Mutating a nanobody against a Neisseriaceae phage associated protein

The target was a phage associated protein from Neisseriaceae, possibly a single domain of it. The site was a mostly helical surface mixing hydrophobic and polar side chains, bordered by an acidic loop.

Target sequence: MHTFDLTWGLPHNGRTCRRAVLRPLTIGGELAAIAEIDELPPLADDAAASAQTERGVRETLIYWSHQISIEGVPPDVLTADYLMDNLVSEDYKQILGEMAILVKKSTAASDGHAPDETAAQAETGA

Starting nanobody (VHH): QVQLVESGGGLVQPGRSLRLSCAASGYIFLFFMSAWYRQAPGKQRELVASISRHGKTRYADSVKGRFTISRDNGKNTVYLQMNSLKPEDTAVYYCNVGALFYWGQGTQVTVSS

Computed backbone of the complex, before any changes:
Amino acid sequence: MHTFDLTWGLPHNGRTCRRAVLRPLTIGGELAAIAEIDELPPLADDAAASAQTERGVRETLIYWSHQISIEGVPPDVLTADYLMDNLVSEDYKQILGEMAILVKKSTAASDGHAPDETAAQAETGA
Amino acid sequence: QVQLVESGGGLVQPGRSLRLSCAASGYIFLFFMSAWYRQAPGKQRELVASISRHGKTRYADSVKGRFTISRDNGKNTVYLQMNSLKPEDTAVYYCNVGALFYWGQGTQVTVSS
């Protein structure tokens, strides 16, 4: 778990909500994110660079909606669409950096029990 | 702090190959799309290649068949293999992770006789 304050914050009920908590994505959260991504319109092979960027951002926000909580924003309000409309670019950049801190905390706390079978995917090419 | 370390640029003769690397701390590439962009003098930055979290690749027409983007999740590294280099490939090449943000400082590739 990693806690920080957003620089600009998110609006809800007339308040600016800044206190954020990042958690590792659960299996359930990952499956929910994948299902939401599957519902997105297909991106054409010749799509413009801007459309590729937007898709990358939207997929990122879908994952984040399942692992970020904001004090004062109900979980059912904190969706990818809400984030797309309300999360300013500086705070998006901040969350990218704070996500890297979460990963470092996970590796530093590890007793060395890595799931080696998931790493084999990168070397097999299948 | 997201840290990206680019390597592999340099001066090469036409027809030679280079392999660019972009390494990040942790398993960040499992969570984000990655891309290589380039900017030649007097031109706008252009997408060269991208790779999705699931490994789907896309290429600019000018590099198809010559360049290959790949990812090694075990080494937390994204690569751009550049074969059959041409003078028009001369540019600063940038690694991008997370779509809008986290750009490397760029690595110079110069293809000259």

All structures and effects below were computed from models of the interface, not measured. Numbering is sequential along each chain and follows no antibody scheme. Each mutant was made from, and compared with, the best design so far, called the reference. The first reference was the starting nanobody, which could not be placed reliably on the target.

There was reason to expect that Tyr102→Gly, in CDR3, made binding weaker. Glycine removes an aromatic ring and loosens the backbone, but neither version had a dependable pose, so contacts could not explain the result. Tyr102 stayed.

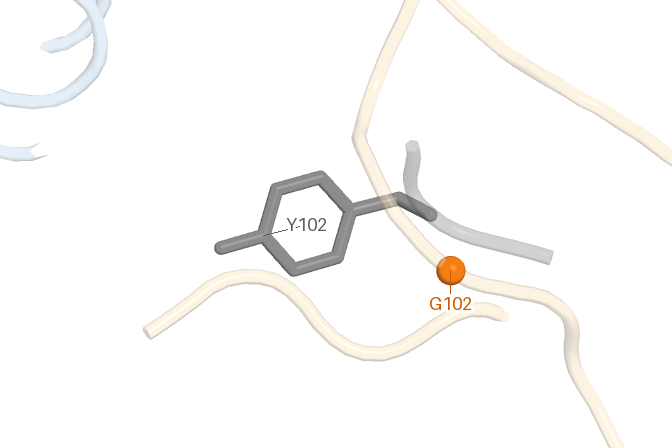
Tyr102→Gly with the old binder laid onto the new pose, old side chain gray and new orange; target residues, blue in close-ups, are too distant to appear. Here and below, any dashes link polar atoms that lie close in one sampled model; a bond that most other predictions lack is treated as absent in the text.

Leu30→Tyr + His54→Leu was predicted to strengthen binding greatly. The nanobody now settled into a defined pose, with Leu54 of CDR2 against the target's Ile34 and Ile37, while Tyr30 of CDR1 made no consistent contact. Leucine is a natural partner for such an aliphatic patch and plausibly suited it better than the more polar histidine, though neither mutation was tested alone. This mutant became the reference.

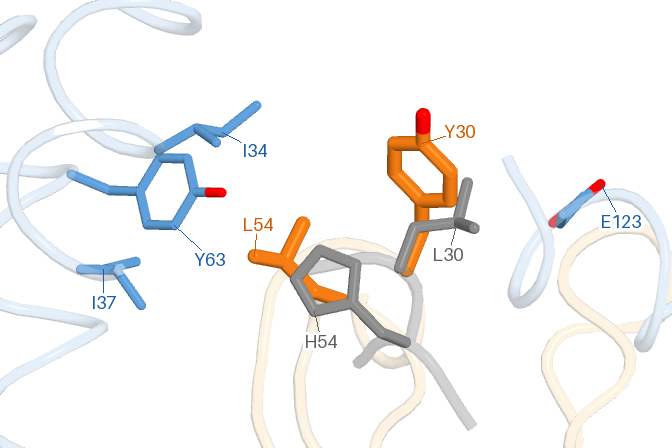
Leu30→Tyr + His54→Leu, with target Ile34, Ile37 and Tyr63.

With Phe31→Leu + Ser52→Asn, engagement was expected to be impaired. In CDR1, Phe31 had rested on the target's Met99 and Val103, which leucine only grazed. In CDR2, Asn52 hydrogen-bonded to target Glu59, which serine had hardly reached. Elsewhere, the salt bridge to target Asp45 passed from the binder's Lys56 to its Lys64, binder Met33 left target Gln52, and binder Arg58 lost its bond to the target's Leu43 backbone. Like charges also drew together, binder Arg58 near target Arg55 and binder Asp61 near target Asp46. That rearrangement may have outweighed the new hydrogen bond, and the pair was dropped.

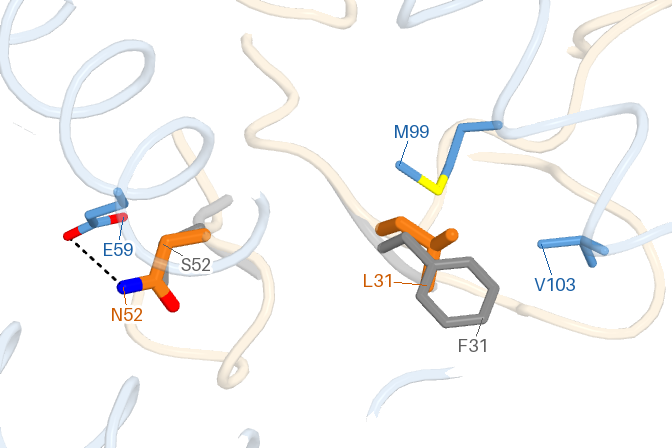
Phe31→Leu + Ser52→Asn, with target Glu59, Met99 and Val103.

The models gave reason to expect much weaker binding from Gly98→Ala. The backbone of this CDR3 glycine had hydrogen-bonded to target Tyr92, whereas alanine leaned on target Leu96. Binder Leu100 moved from the target's Tyr92 to its Thr53, binder Tyr102 lost its bond to the target's Lys93 backbone, and binder Met33 left target Gln52. Apparently even a methyl group was enough to reseat the loop, so glycine stayed.

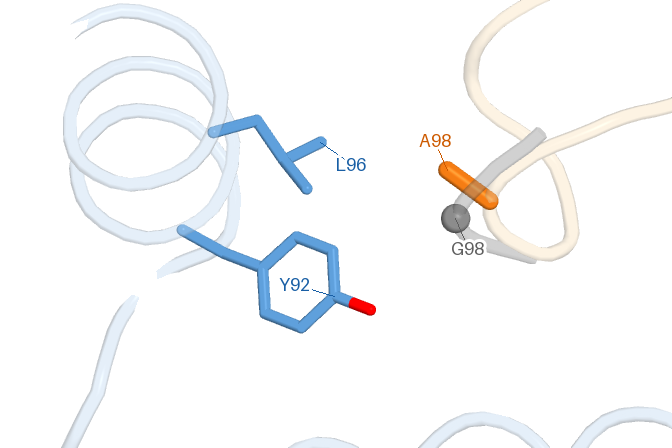
Gly98→Ala, with target Tyr92 and Leu96.

Arg53→Phe + Phe101→Tyr sharply weakened predicted binding. Arg53 of CDR2 had lain against target Tyr63, and Phe101 of CDR3 against target Ser89, Tyr92 and Lys93. The mutant had no reliable pose and was discarded. Arginine pairs well with aromatic rings, so losing it may have mattered, but the pair did not isolate that effect.

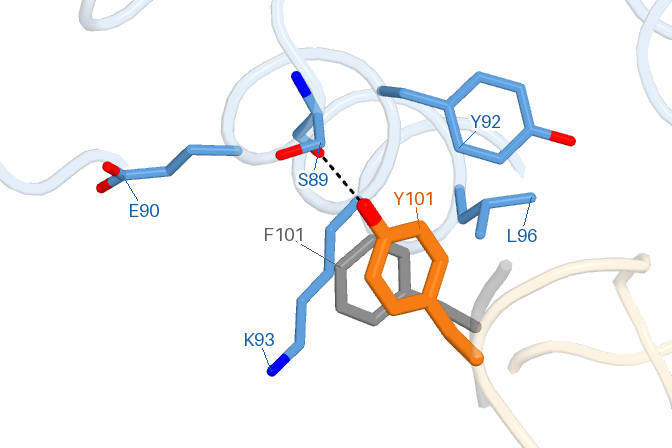
Phe101→Tyr, with target Ser89, Tyr92 and Lys93.

On taking Gly98→Tyr + Phe101→Trp, the binder was expected to engage far less well. The reference used these positions for the backbone bond to target Tyr92 and the ring packing beside it, while the mutant could not be placed with confidence. Both mutations added bulk, which probably crowded a loop that had not accommodated even alanine at 98. Neither was kept.

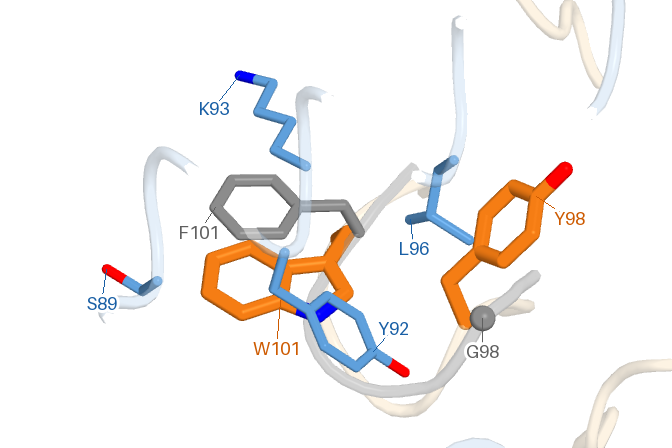
Gly98→Tyr + Phe101→Trp, with target Ser89, Tyr92, Lys93 and Leu96.

There was reason to expect that Gly98→Lys + Phe101→Gln made binding much weaker. No trustworthy pose remained, and the reference stood. Lysine brought a long, charged chain to the glycine position, and glutamine removed the ring lying on target Tyr92 and Lys93. Either could have been responsible.

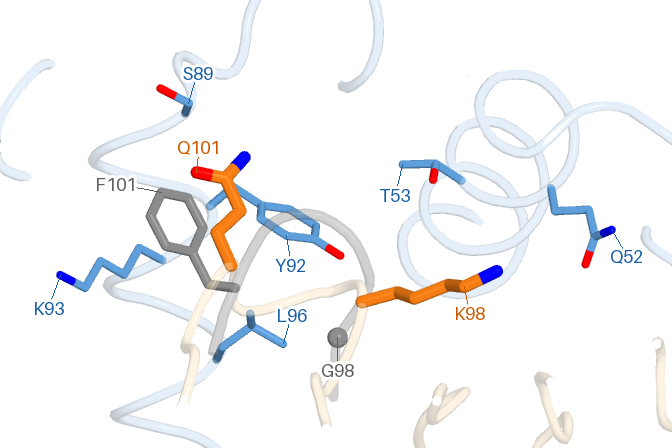
Gly98→Lys + Phe101→Gln laid onto the earlier pose, with target residues including Gln52, Thr53, Tyr92 and Lys93.

Leu100→Glu + Tyr102→Val greatly weakened modelled binding. Leu100 had touched target Val57 and Tyr92, while Tyr102 lay on target Lys93 and Leu96 and bonded to the Lys93 backbone. The mutant lacked a settled pose and was set aside. Burying a carboxylate among hydrophobic groups is costly, and valine has neither tyrosine's reach nor its hydroxyl, so both may have contributed.

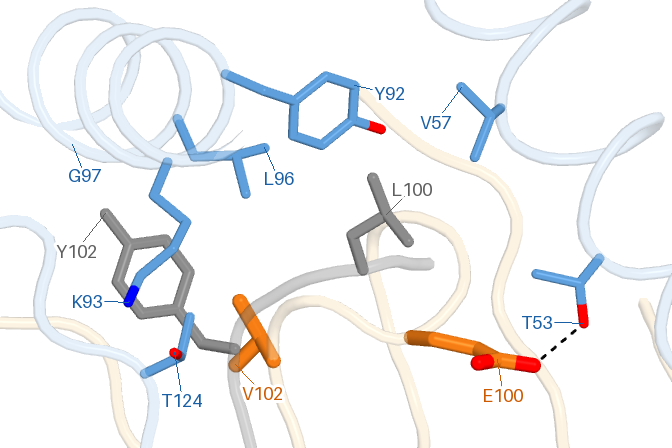
Leu100→Glu + Tyr102→Val, with target Val57, Tyr92, Lys93 and Leu96.

With Tyr27→Phe + Ser52→Gly, engagement was predicted to be severely impaired. Tyr27 of CDR1 had sat on target Val103, and Ser52 had only brushed target Glu59. Those modest contacts did not explain why the pose became uncertain. The reference was retained.

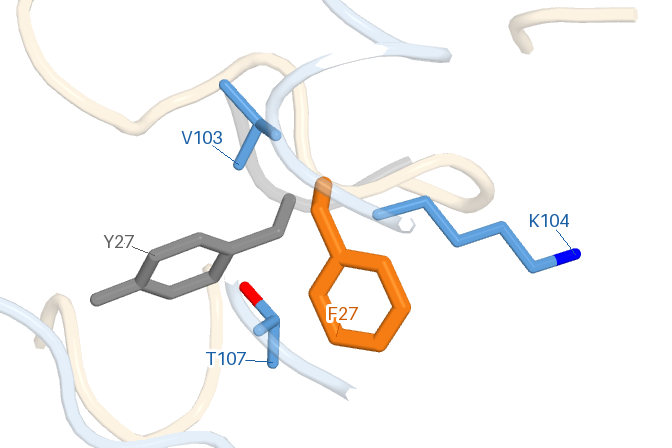
Tyr27→Phe, with target Val103, Lys104 and Thr107.

Much weaker binding was to be expected from Ile28→Asn. Isoleucine had no persistent target contact here, yet the mutant could not be positioned reliably. Perhaps the hydrophobic side chain helped shape CDR1, but the contacts offered no answer. Ile28 stayed.

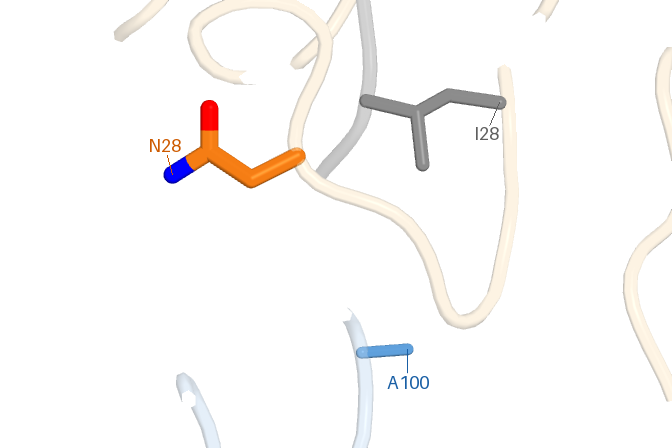
Ile28→Asn, with target Ala100.

Arg58→Asn weakened computed binding by a large margin. This CDR2 arginine had hydrogen-bonded to the backbone of target Leu43 and Ala44 while lying along Leu43, Asp45 and Gln52. Asparagine, short and neutral, probably could not reach that acidic loop or complement its charge. The defined pose was lost, and arginine was kept.

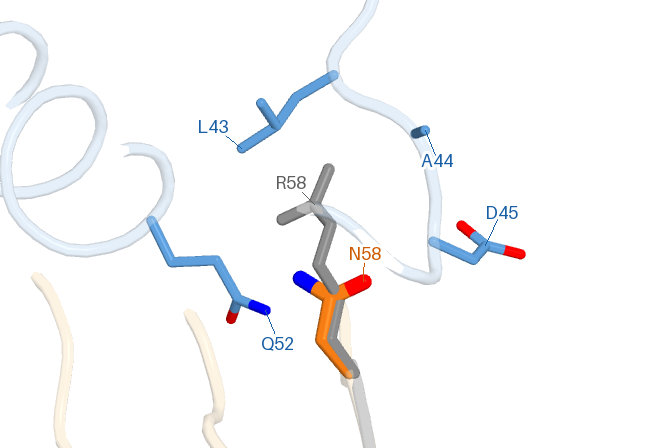
Arg58→Asn laid onto the earlier pose, with target Leu43, Ala44, Asp45 and Gln52.

If the binder took on Phe31→Met + Phe32→Trp, its engagement was expected to suffer badly. Phe31 had covered target Met99 and Val103, and Phe32 had nestled among target Thr60, Trp64, Leu96 and Met99. Tryptophan may have been too large for that space, although with paired mutations and no dependable pose this remained a guess. Neither went forward.

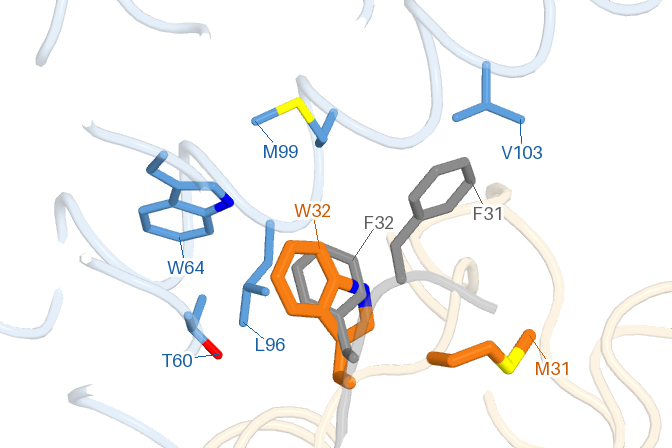
Phe31→Met + Phe32→Trp, with target Thr60, Trp64, Leu96, Met99 and Val103.

There was reason to expect that Phe32→Tyr made binding stronger. The ring still sat against target Thr60, Trp64 and Leu96, gave up Met99, and gained a hydrogen bond to Trp64. Tyrosine seemed to preserve the aromatic fit while offering the target's indole a polar partner. This mutant became the reference.

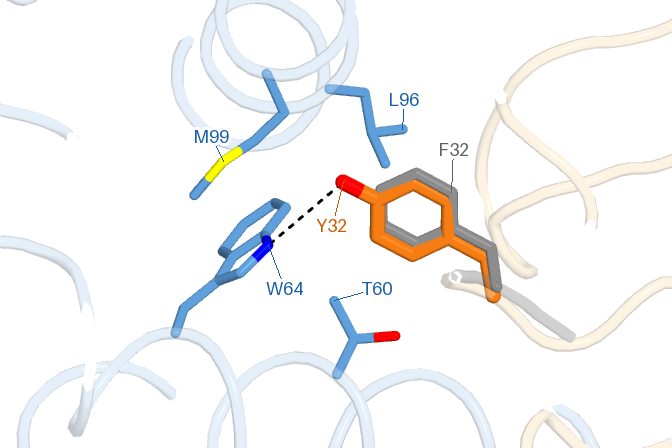
Phe32→Tyr, with target Thr60, Trp64, Leu96 and Met99.

Tyr32→Leu + Tyr102→Arg was predicted to weaken binding drastically. It removed both the ring bonded to target Trp64 and the ring lying on target Lys93 and Leu96, which in this reference bonded to the backbone of Lys93 and Gly97. Presumably the replacements could not reproduce those flat, hydroxyl-tipped contacts. No convincing pose emerged, and both tyrosines stayed.

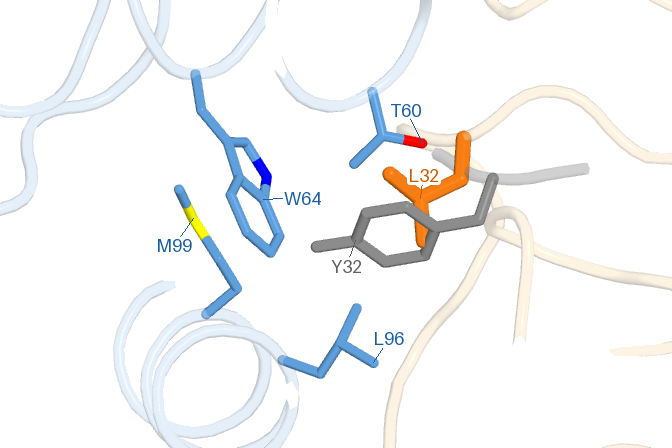
Tyr32→Leu, with target Thr60, Trp64, Leu96 and Met99.

With Phe29→Val + Phe31→Leu, engagement was expected to be enhanced. Position 29 had no lasting target contact before or after, and Leu31 only skimmed target Met99 and Val103, where phenylalanine had pressed on Val103. However, the pose shifted. Binder Tyr27 moved from the target's Val103 to its Leu96, and binder Ile28 came onto target Ala100 and Val103. In exchange, binder Gly98 lost its bond to target Tyr92, and binder Ala99 left target Thr53. The smaller side chains may have let CDR1 seat differently. Since Leu31 had also appeared in a less favorable pair, its effect could not be judged apart from its partner. This mutant became the reference.

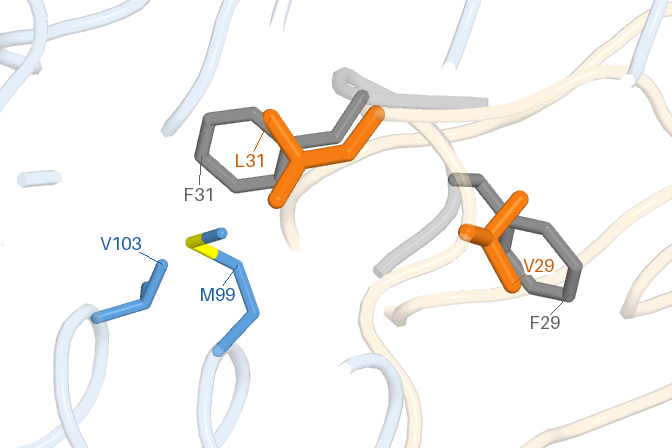
Phe29→Val + Phe31→Leu, with target Met99 and Val103.

The models suggested that Phe101→Tyr made binding neither appreciably stronger nor weaker. Either ring lay against target Ser89, Tyr92 and Lys93, and the hydroxyl added no evident interaction, so Phe101 stayed. This tolerance pointed toward Arg53→Phe as the trouble in the earlier pairing, though the background had since changed.

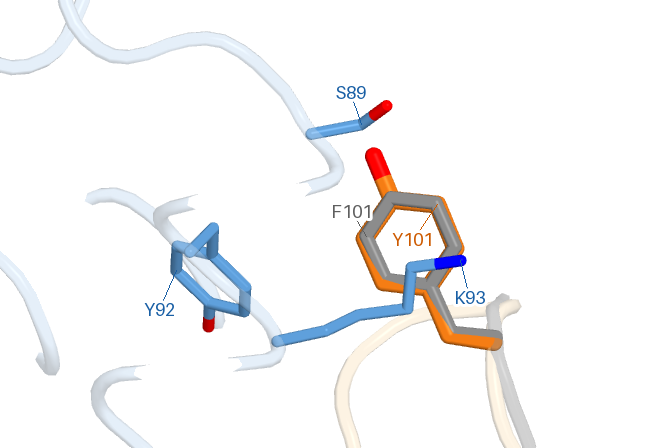
Phe101→Tyr, with target Ser89, Tyr92 and Lys93.

Tyr32→Phe + Phe101→Gln greatly weakened predicted binding. Phe32 met the same target residues as Tyr32, which no longer showed its hydrogen bond to Trp64 in this reference. Gln101, by contrast, lost the ring's hold on target Ser89, Tyr92 and Lys93. Binder Gly98 regained its bond to target Tyr92, and binder Ala99 reached target Thr53 and Gly56, while the binder's Met33 and Leu100 left Thr53. Losing the ring at 101 was probably the larger cost, although phenylalanine had already trailed tyrosine at 32. The pair was rejected.

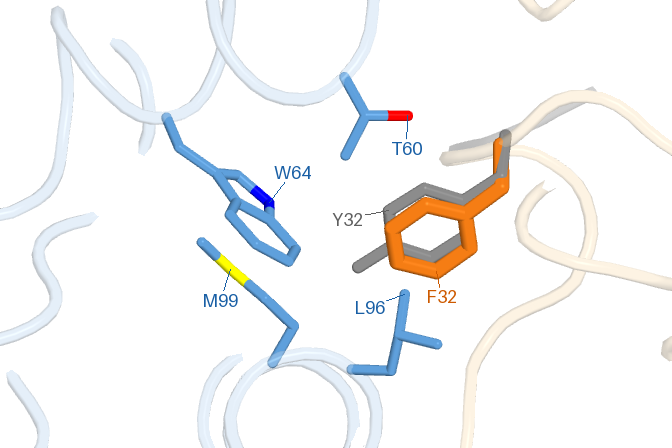
Tyr32→Phe, with target Thr60, Trp64, Leu96 and Met99.

The best design overall carried Phe29→Val + Leu30→Tyr + Phe31→Leu + Phe32→Tyr + His54→Leu. It had a confidently modelled interface and was predicted to bind far better than the start.

Final sequence: QVQLVESGGGLVQPGRSLRLSCAASGYIVYLYMSAWYRQAPGKQRELVASISRLGKTRYADSVKGRFTISRDNGKNTVYLQMNSLKPEDTAVYYCNVGALFYWGQGTQVTVSS

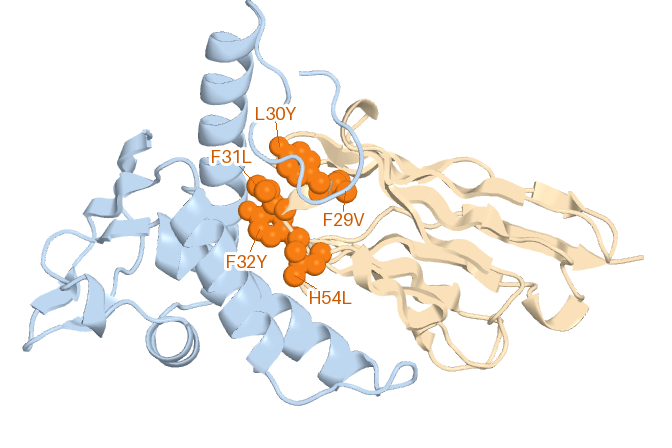
The whole final complex, with the target pale blue, the binder pale orange, and side chains that differ from the start as orange spheres.

Taken together, the predictions favored aromatic binder residues along the target's helices: tyrosine at 32 against Thr60, Trp64 and Leu96, phenylalanine or tyrosine at 101 against Ser89, Tyr92 and Lys93, and tyrosine at 102 against Lys93 and Leu96. In CDR2 they favored the long, positive Arg58 at the acidic loop and, on evidence from paired mutations, Leu54 on the target's isoleucine patch and Arg53 on its Tyr63. CDR1 did best with smaller aliphatic residues at 29 and 31 together, and with Tyr27 and Ile28 on the target's hydrophobic stretch from Leu96 to Val103. The models argued against adding a side chain at binder position 98 or putting asparagine at 28 or 58. Less directly, they also disfavored a negative charge at 100, tryptophan at 32, and giving up the ring at 32, 101 or 102.